Nanobody variants against the ribonuclease P protein component

A lysine on a helix of the target, the ribonuclease P protein component, stood out in the binding site: the starting nanobody surrounded it with acidic side chains and laid a tryptophan against it. All structures and binding outcomes here were computed rather than measured.

Target sequence: MKKFNSIKKNSDFQKVYRTGRSFANKLLVMYVIKTEREDTRIGISVSKKVGNSVVRHHITRLVRESYRLNKDRVKTGLDIVVVARAAAKESDFKKIESAYLHLCGLHNILENRSENID

Starting nanobody: DVQLVESGGGLVQAGGSLRLSCAASGFTFSNWEMDWGRQAPGKGREWVSDIDRSGGYFYYASSVKGRFTISRDNAKNTLYLQMNNLKPEDTALYYCVKQDIGFTPRFQVWGQGTQVTVSS

The two are predicted to dock like this:
């Protein structure tokens, strides 16, 4: 499987939270900043209120898949952080993907793009 | 500098109702997701409910769903929990929580709590 461009440093997460524009829906919160990097990166956070470690891993995987399957539609040069809300624990992939894309639309970050993960 | 002051707790008979309030200051309340949590005697903290910054999206722990209602008034910087059909197992110290963005739990801010005691 191809690697995802992930946000890894805590300081990078905190920069996105502090300075990024945010929108929310029933299932997710999305924060976005523009960066000087050429690639787009994603960070995923699922709090303990969503469930135990098995549930949190499952929800993280659904968000990651939503990003992976739609990454060619997302603008480059972004740091994106997605936070799962408690309601996400009962959702399947289709609901999570729909929620993810809804927030991408609100942020106006969708367009045709070449694959940027290698 | 962040302050969360809960009120509205008390002693109530089973089946009764209480409305908790949380007065928030020291931050831009309307920008933050808020939670209610509780801690029963001798037990760990338990998440009860959350509400997004707009007040339009909320969710409940299964133990309280259908009985508790979370709401917020962003003009008054106040979070609410309406508790109906209270049961003895709802006895706990109830906390207002300013939610961190879900990444660094050590930055959650918890109030001092308000005691709810439900007698049989």
């Amino acid at each position: 499987m191809k690697k995802f461009n992930s946000i890894k440093k805590n300081s990078d997460f905190q920069k996105v939270y502090r300075t990024g524009r945010s929108f929310a829906n029933k299932l997710l919160v999305m924060y976005v900043i523009k960066t000087e990097r050429e690639d787009t990166r994603i960070g995923i956070s699922v709090s303990k209120k969503v469930g135990n470690s098995v549930v949190r891993h499952h929800i993280t995987r659904l968000v990651r898949e939503s990003y992976r399957l739609n990454k060619d539609r997302v603008k480059t040069g972004l740091d994106i952080v997605v936070v799962a809300r408690a309601a996400a624990k009962e959702s399947d992939f289709k609901k999570i993907e729909s929620a993810y894309l809804h927030l991408c639309g609100l942020h106006n970050i969708l367009e045709n793009r070449s694959e940027n993960i290698d | 500098d962040v302050q969360l002051v809960e009120s509205g707790g008390g002693l109530v008979q089973a089946g009764g109702s209480l409305r908790l309030s949380c007065a928030a200051s020291g931050f831009t309340f309307s920008n933050w997701e808020m939670d209610w949590g509780r801690q029963a005697p001798g037990k760990g903290r338990e998440w009860v409910s959350d509400i997004d910054r707009s007040g339009g999206y909320f969710y409940y722990a299964s133990s309280v769903k259908g009985r508790f209602t979370i709401s917020r008034d962003n003009a008054k910087n106040t979070l609410y929990l309406q508790m109906n059909n209270l049961k003895p197992e709802d006895t706990a110290l109830y906390y207002c929580v300013k939610q961190d963005i879900g990444f660094t739990p050590r930055f959650q801010v918890w109030g001092q709590g308000t005691q709810v005691t439900v007698s049989s």

Numbering runs sequentially along each chain, and residues belong to the binder unless assigned to the target. The lysine, target K49, formed salt bridges with E33 and D35 in CDR1 and D50 in CDR2. Each design was built on the current lead, initially the starting nanobody.

The Y59M variant was predicted to perform worse than the current lead. This CDR2 tyrosine had rested on target A86 and A87, and a flat ring may cover those alanines better than a flexible methionine. The variant gave no reliable pose to check.

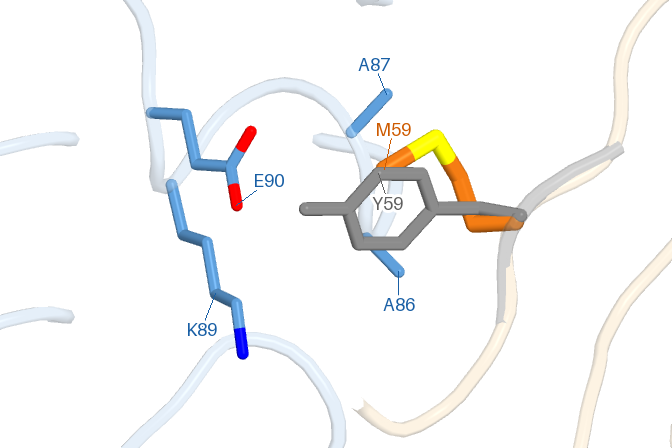
Y59M overlaid on the earlier pose, with the old side chain gray, the new one orange and target A86, A87, K89 and E90 blue. Only one of the repeated predictions is pictured each time, with dashes for its possible hydrogen bonds; the text follows the consensus of the predictions, so the two can differ.

With Y57R, F103H and T104V, the complex was predicted to hold less tightly. Y57 had lain against target N25 and K26, and F103 against target F13, while T104 had no lasting partner. Arginine may be unwelcome beside a lysine, but the pose was uncertain and no swap was isolated.

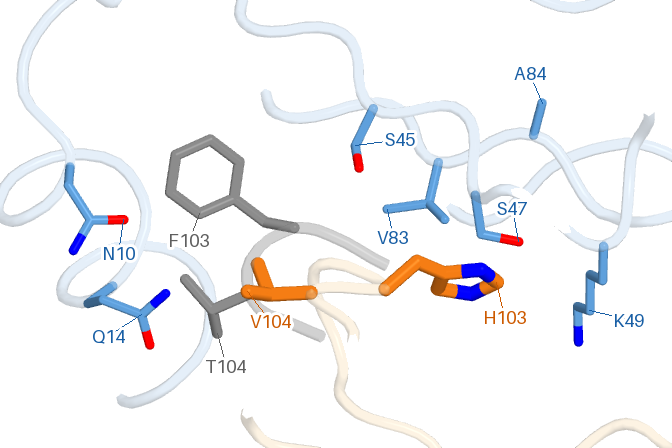
F103H and T104V overlaid near target N10, Q14 and S45.

Introducing Y57G weakened predicted binding and left the pose unresolved. Glycine could in principle keep the backbone hydrogen bond to target R85, so the cost probably came from losing the ring against target N25 and K26, or from loosening CDR2.

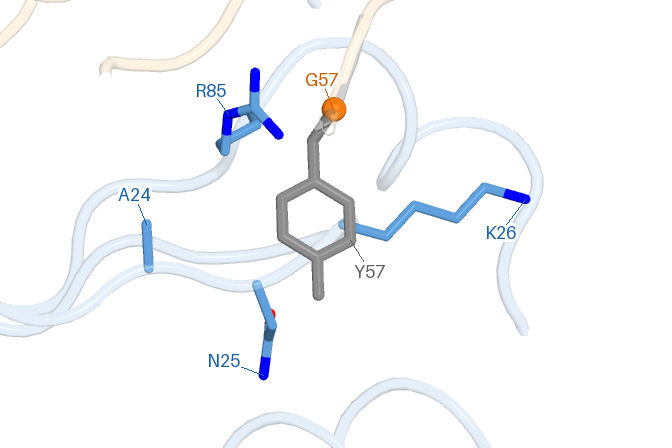
Y57G overlaid near target N25, K26 and R85.

The F58T variant was predicted to perform better and became the current lead. Both side chains only grazed target R85, suggesting an indirect effect. Neighbouring Y59 shifted from target A86 to target K26, and P105 gained contact with target S47.

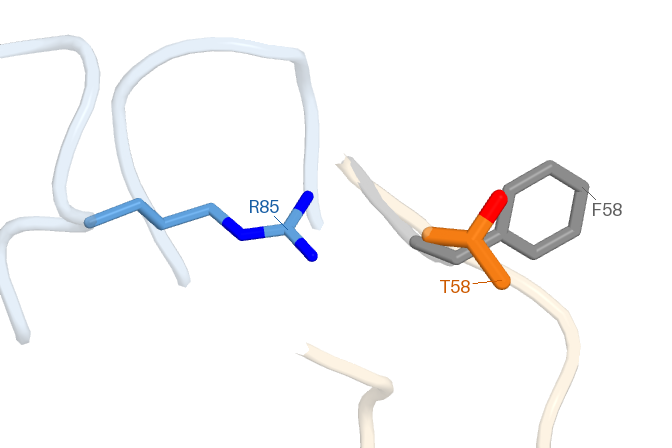
F58T beside target R85.

The R106W complex was computed to bind less tightly, with no dependable pose. This CDR3 arginine had merely brushed target K48, so the contacts did not explain the loss.

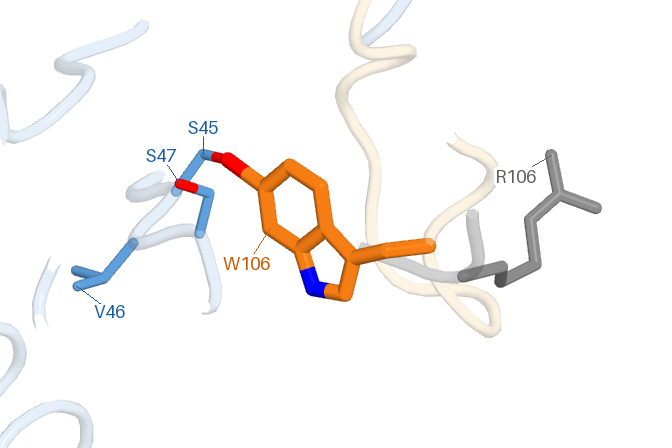
R106W near target S45, V46 and S47.

When P105L was introduced, predicted binding weakened sharply. Proline had sat against target S47, and the variant could not be placed reliably. The rigid ring may have held CDR3 in a shape suited to that loop.

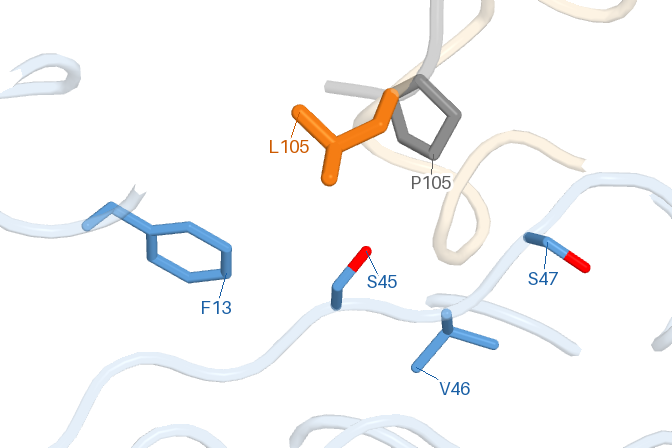
P105L overlaid near target F13, S45 and S47.

The G102T design fared far worse in prediction and found no convincing pose. The backbone of G102 had hydrogen-bonded to target S45, and such a close approach to a strand probably leaves little room for a branched side chain.

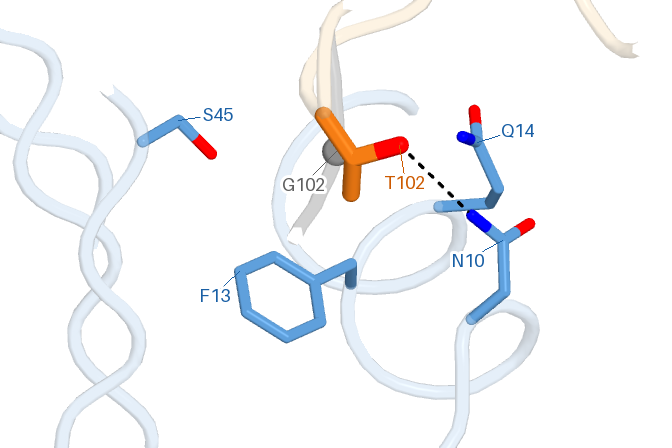
G102T near target F13, Q14 and S45.

Pairing D35Q with R53Y gave a much weaker predicted complex of uncertain geometry. Glutamine removed a charge facing target K49. Tyrosine replaced an arginine that had hydrogen-bonded to target S22 and the backbone of target Y17 and G20. Either loss could have been responsible.

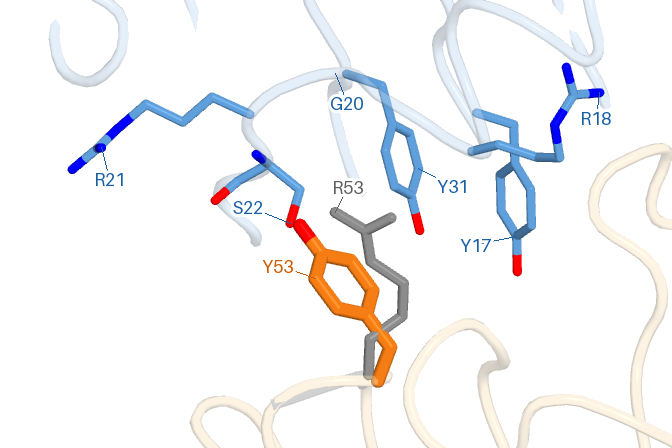
R53Y overlaid near target Y17, G20, S22 and Y31.

With F103M, predicted binding stayed about the same, and the current lead was kept. Like phenylalanine, methionine touched target I7, K8, N10 and F13. It lost target K9 but added a backbone hydrogen bond to target N10, so an aromatic ring seemed dispensable here.

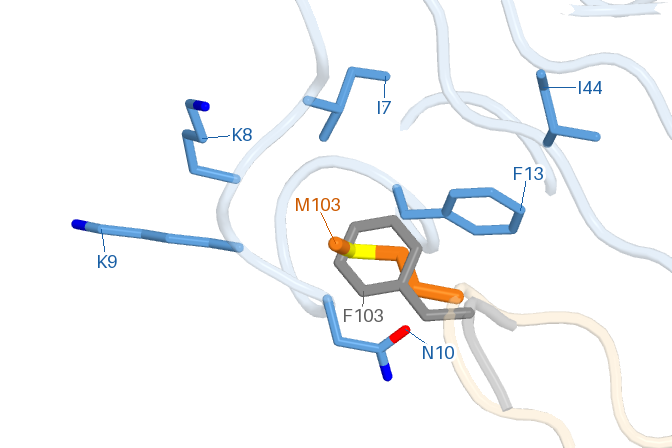
F103M among target I7, K8, N10 and F13.

The R53P variant was predicted to perform far better and became the current lead. Proline gave up the hydrogen bonds of arginine and its contact with target Y31, settling against target V29. Meanwhile, N31 gained hydrogen bonds to target Y17 and Y31, and E33 pressed against target R85. A compact, uncharged residue may have let CDR1 and CDR2 sit closer to the target's strands.

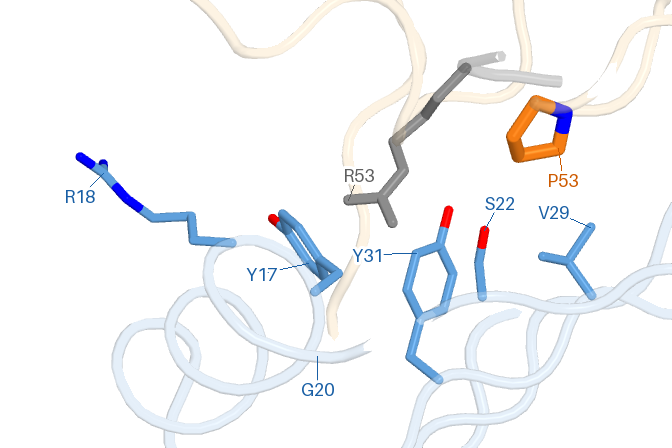
R53P near target S22, V29 and Y31.

The P53H complex was predicted to bind far less tightly and had no trustworthy pose. Histidine, larger and more polar, probably fitted poorly where proline had met target V29.

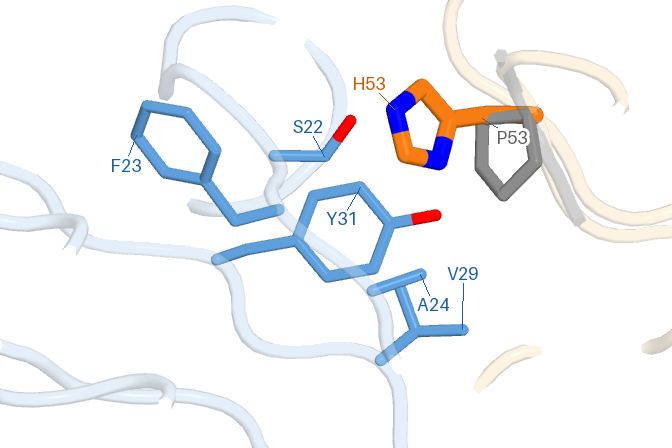
P53H overlaid near target A24, V29 and Y31.

Introducing E33W greatly weakened predicted binding. The glutamate had formed salt bridges with target K49 and R85, which a bulky neutral ring cannot do. That was the likely cause, although the new pose remained undetermined.

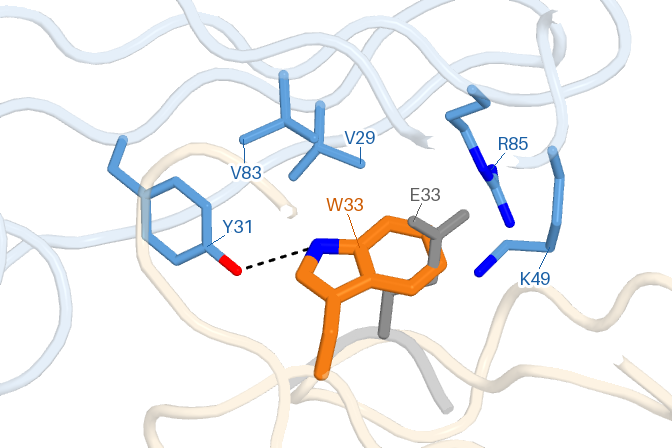
E33W near target V29, K49 and R85.

The design combining N31K, D35Y and P105D was predicted to do far worse. K31 hydrogen-bonded to the backbone of target R18 instead of target Y17, and D105 met target K48 instead of target S47. Y35 reduced the salt bridge with target K49 to a hydrogen bond, while D50 lost its bond to the backbone of target A86. Disturbing the acidic cluster was a plausible cause, though it was not tested separately.

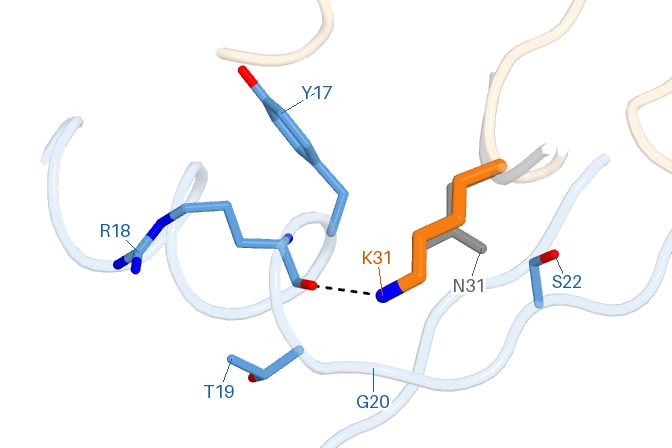
N31K near target Y17, R18 and G20.

With D52T and Y59M, the modelled complex bound much less tightly. T52 kept the contact with target A24 and added target R85, while M59 kept target A87 but lost target A86. E33, D35 and D50 also lost contacts, suggesting that the disturbance spread to the acidic cluster.

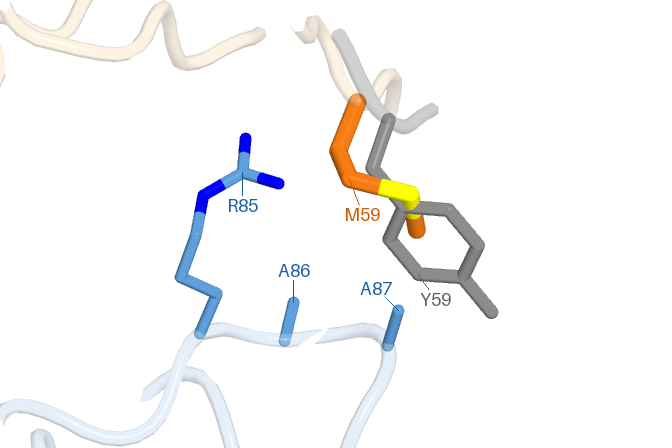
Y59M beside target R85, A86 and A87.

When W32Y and F103S went in together, predicted binding fell steeply and no clear pose emerged. W32 had leaned on target Y17, and F103 on target F13. Shrinking both may have removed too much nonpolar contact.

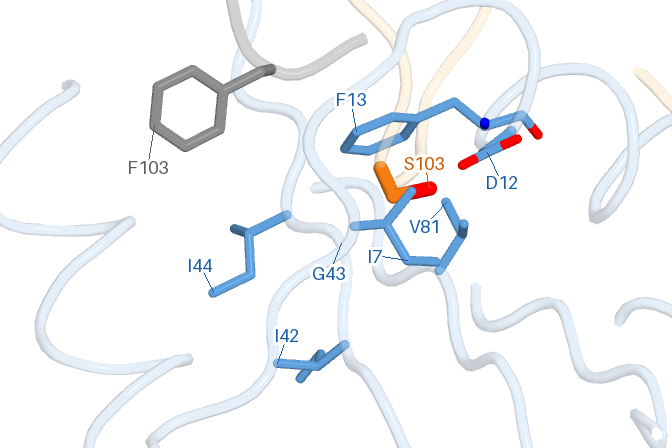
F103S overlaid near target I7, F13 and I44.

The Q99A variant was predicted to perform worse. This CDR3 glutamine had reached target S47 and K49, whereas alanine made no steady contact and was presumably too short.

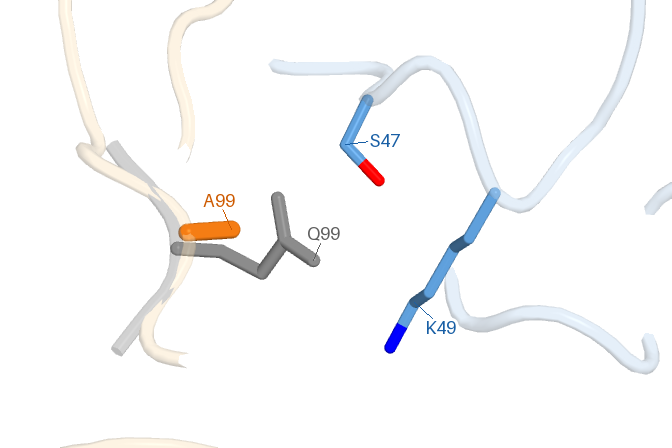
Q99A near target S47 and K49.

The complex carrying N31K, W32Y and Q99E was predicted to bind more tightly, and this design became the current lead. K31 hydrogen-bonded to the backbone of target G20 instead of target Y17 and kept its own backbone bond to target Y31. Y32 stayed on target Y17. E99 hydrogen-bonded to target S47 and placed another negative charge beside target K49, an appealing explanation, although no single swap could be credited.

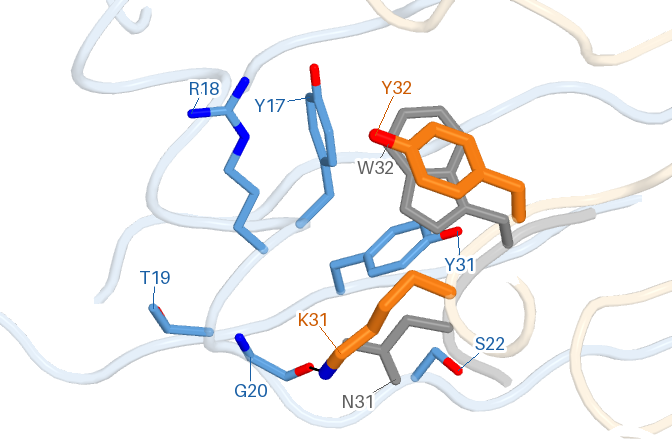
N31K and W32Y near target Y17, G20 and Y31.

Introducing E33R, D52S and P53I severely weakened predicted binding and left no credible pose. D52 and P53 had touched target A24 and V29, respectively. Reversing the charge that faced target K49 and R85 probably caused repulsion, though the other swaps may have contributed.

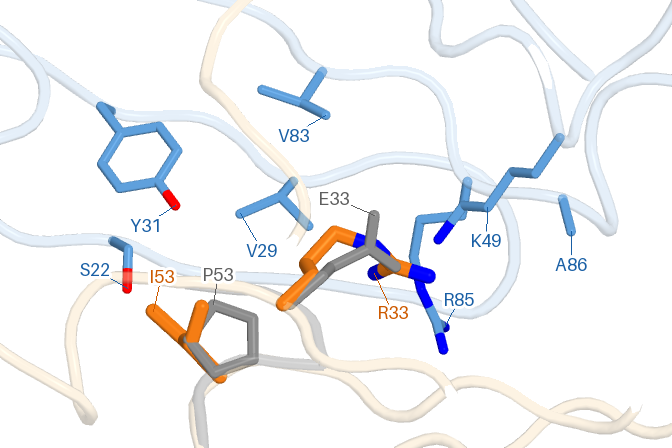
E33R and P53I overlaid near target V29, K49 and R85.

The variant with Y32M and F103S was predicted to perform better and became the current lead. Methionine preserved the contact with target Y17. Serine kept target F13 but lost the stretch from target I7 to N10, and I101 left target F13. These contacts did not explain the gain. F103S had fared poorly alongside W32Y, so its effect may depend on the residues around it.

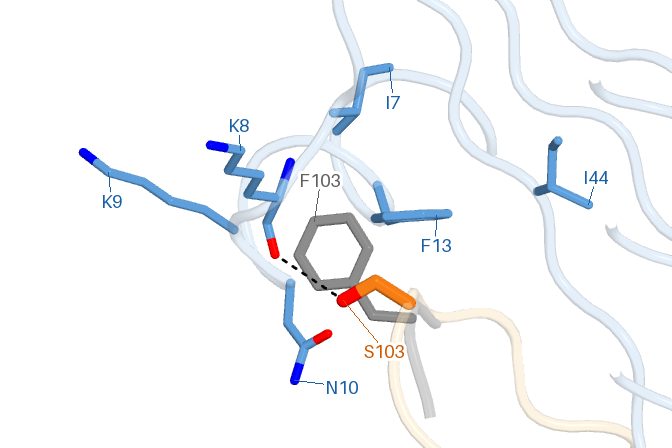
F103S among target I7, N10 and F13.

That design was the best overall, with predicted binding far better than the start. It carried N31K, W32M, R53P, F58T, Q99E and F103S, and its interface was modelled with confidence.

Final nanobody: DVQLVESGGGLVQAGGSLRLSCAASGFTFSKMEMDWGRQAPGKGREWVSDIDPSGGYTYYASSVKGRFTISRDNAKNTLYLQMNNLKPEDTALYYCVKEDIGSTPRFQVWGQGTQVTVSS

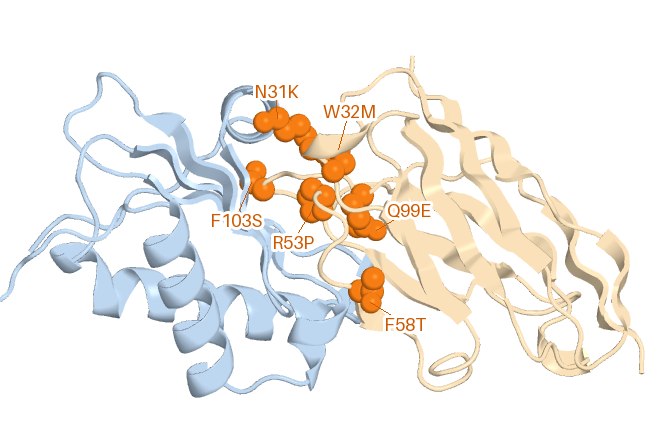
The final complex, with the target pale blue, the binder pale orange and side chains that differ from the start as orange spheres.

The predictions favored acidic side chains at binder positions 33, 35, 50 and 99. All formed salt bridges with target K49 in the final model, with E33 and D50 also engaging target R85 and framework W47 lying alongside. Around this cluster, they favored a compact proline at 53 against target V29, tyrosines at 57 and 59, and threonine between them. In CDR3, the preferred design kept G102 at target S45, P105 in the loop, and nonpolar I101 against target Y17, Y31 and V83. Positions 31, 32 and 103 accepted different side chains in some combinations. The predictions argued against removing or reversing the acidic charges, adding bulk at 53 or 102, shortening 99, or replacing Y57, Y59, P105 or R106.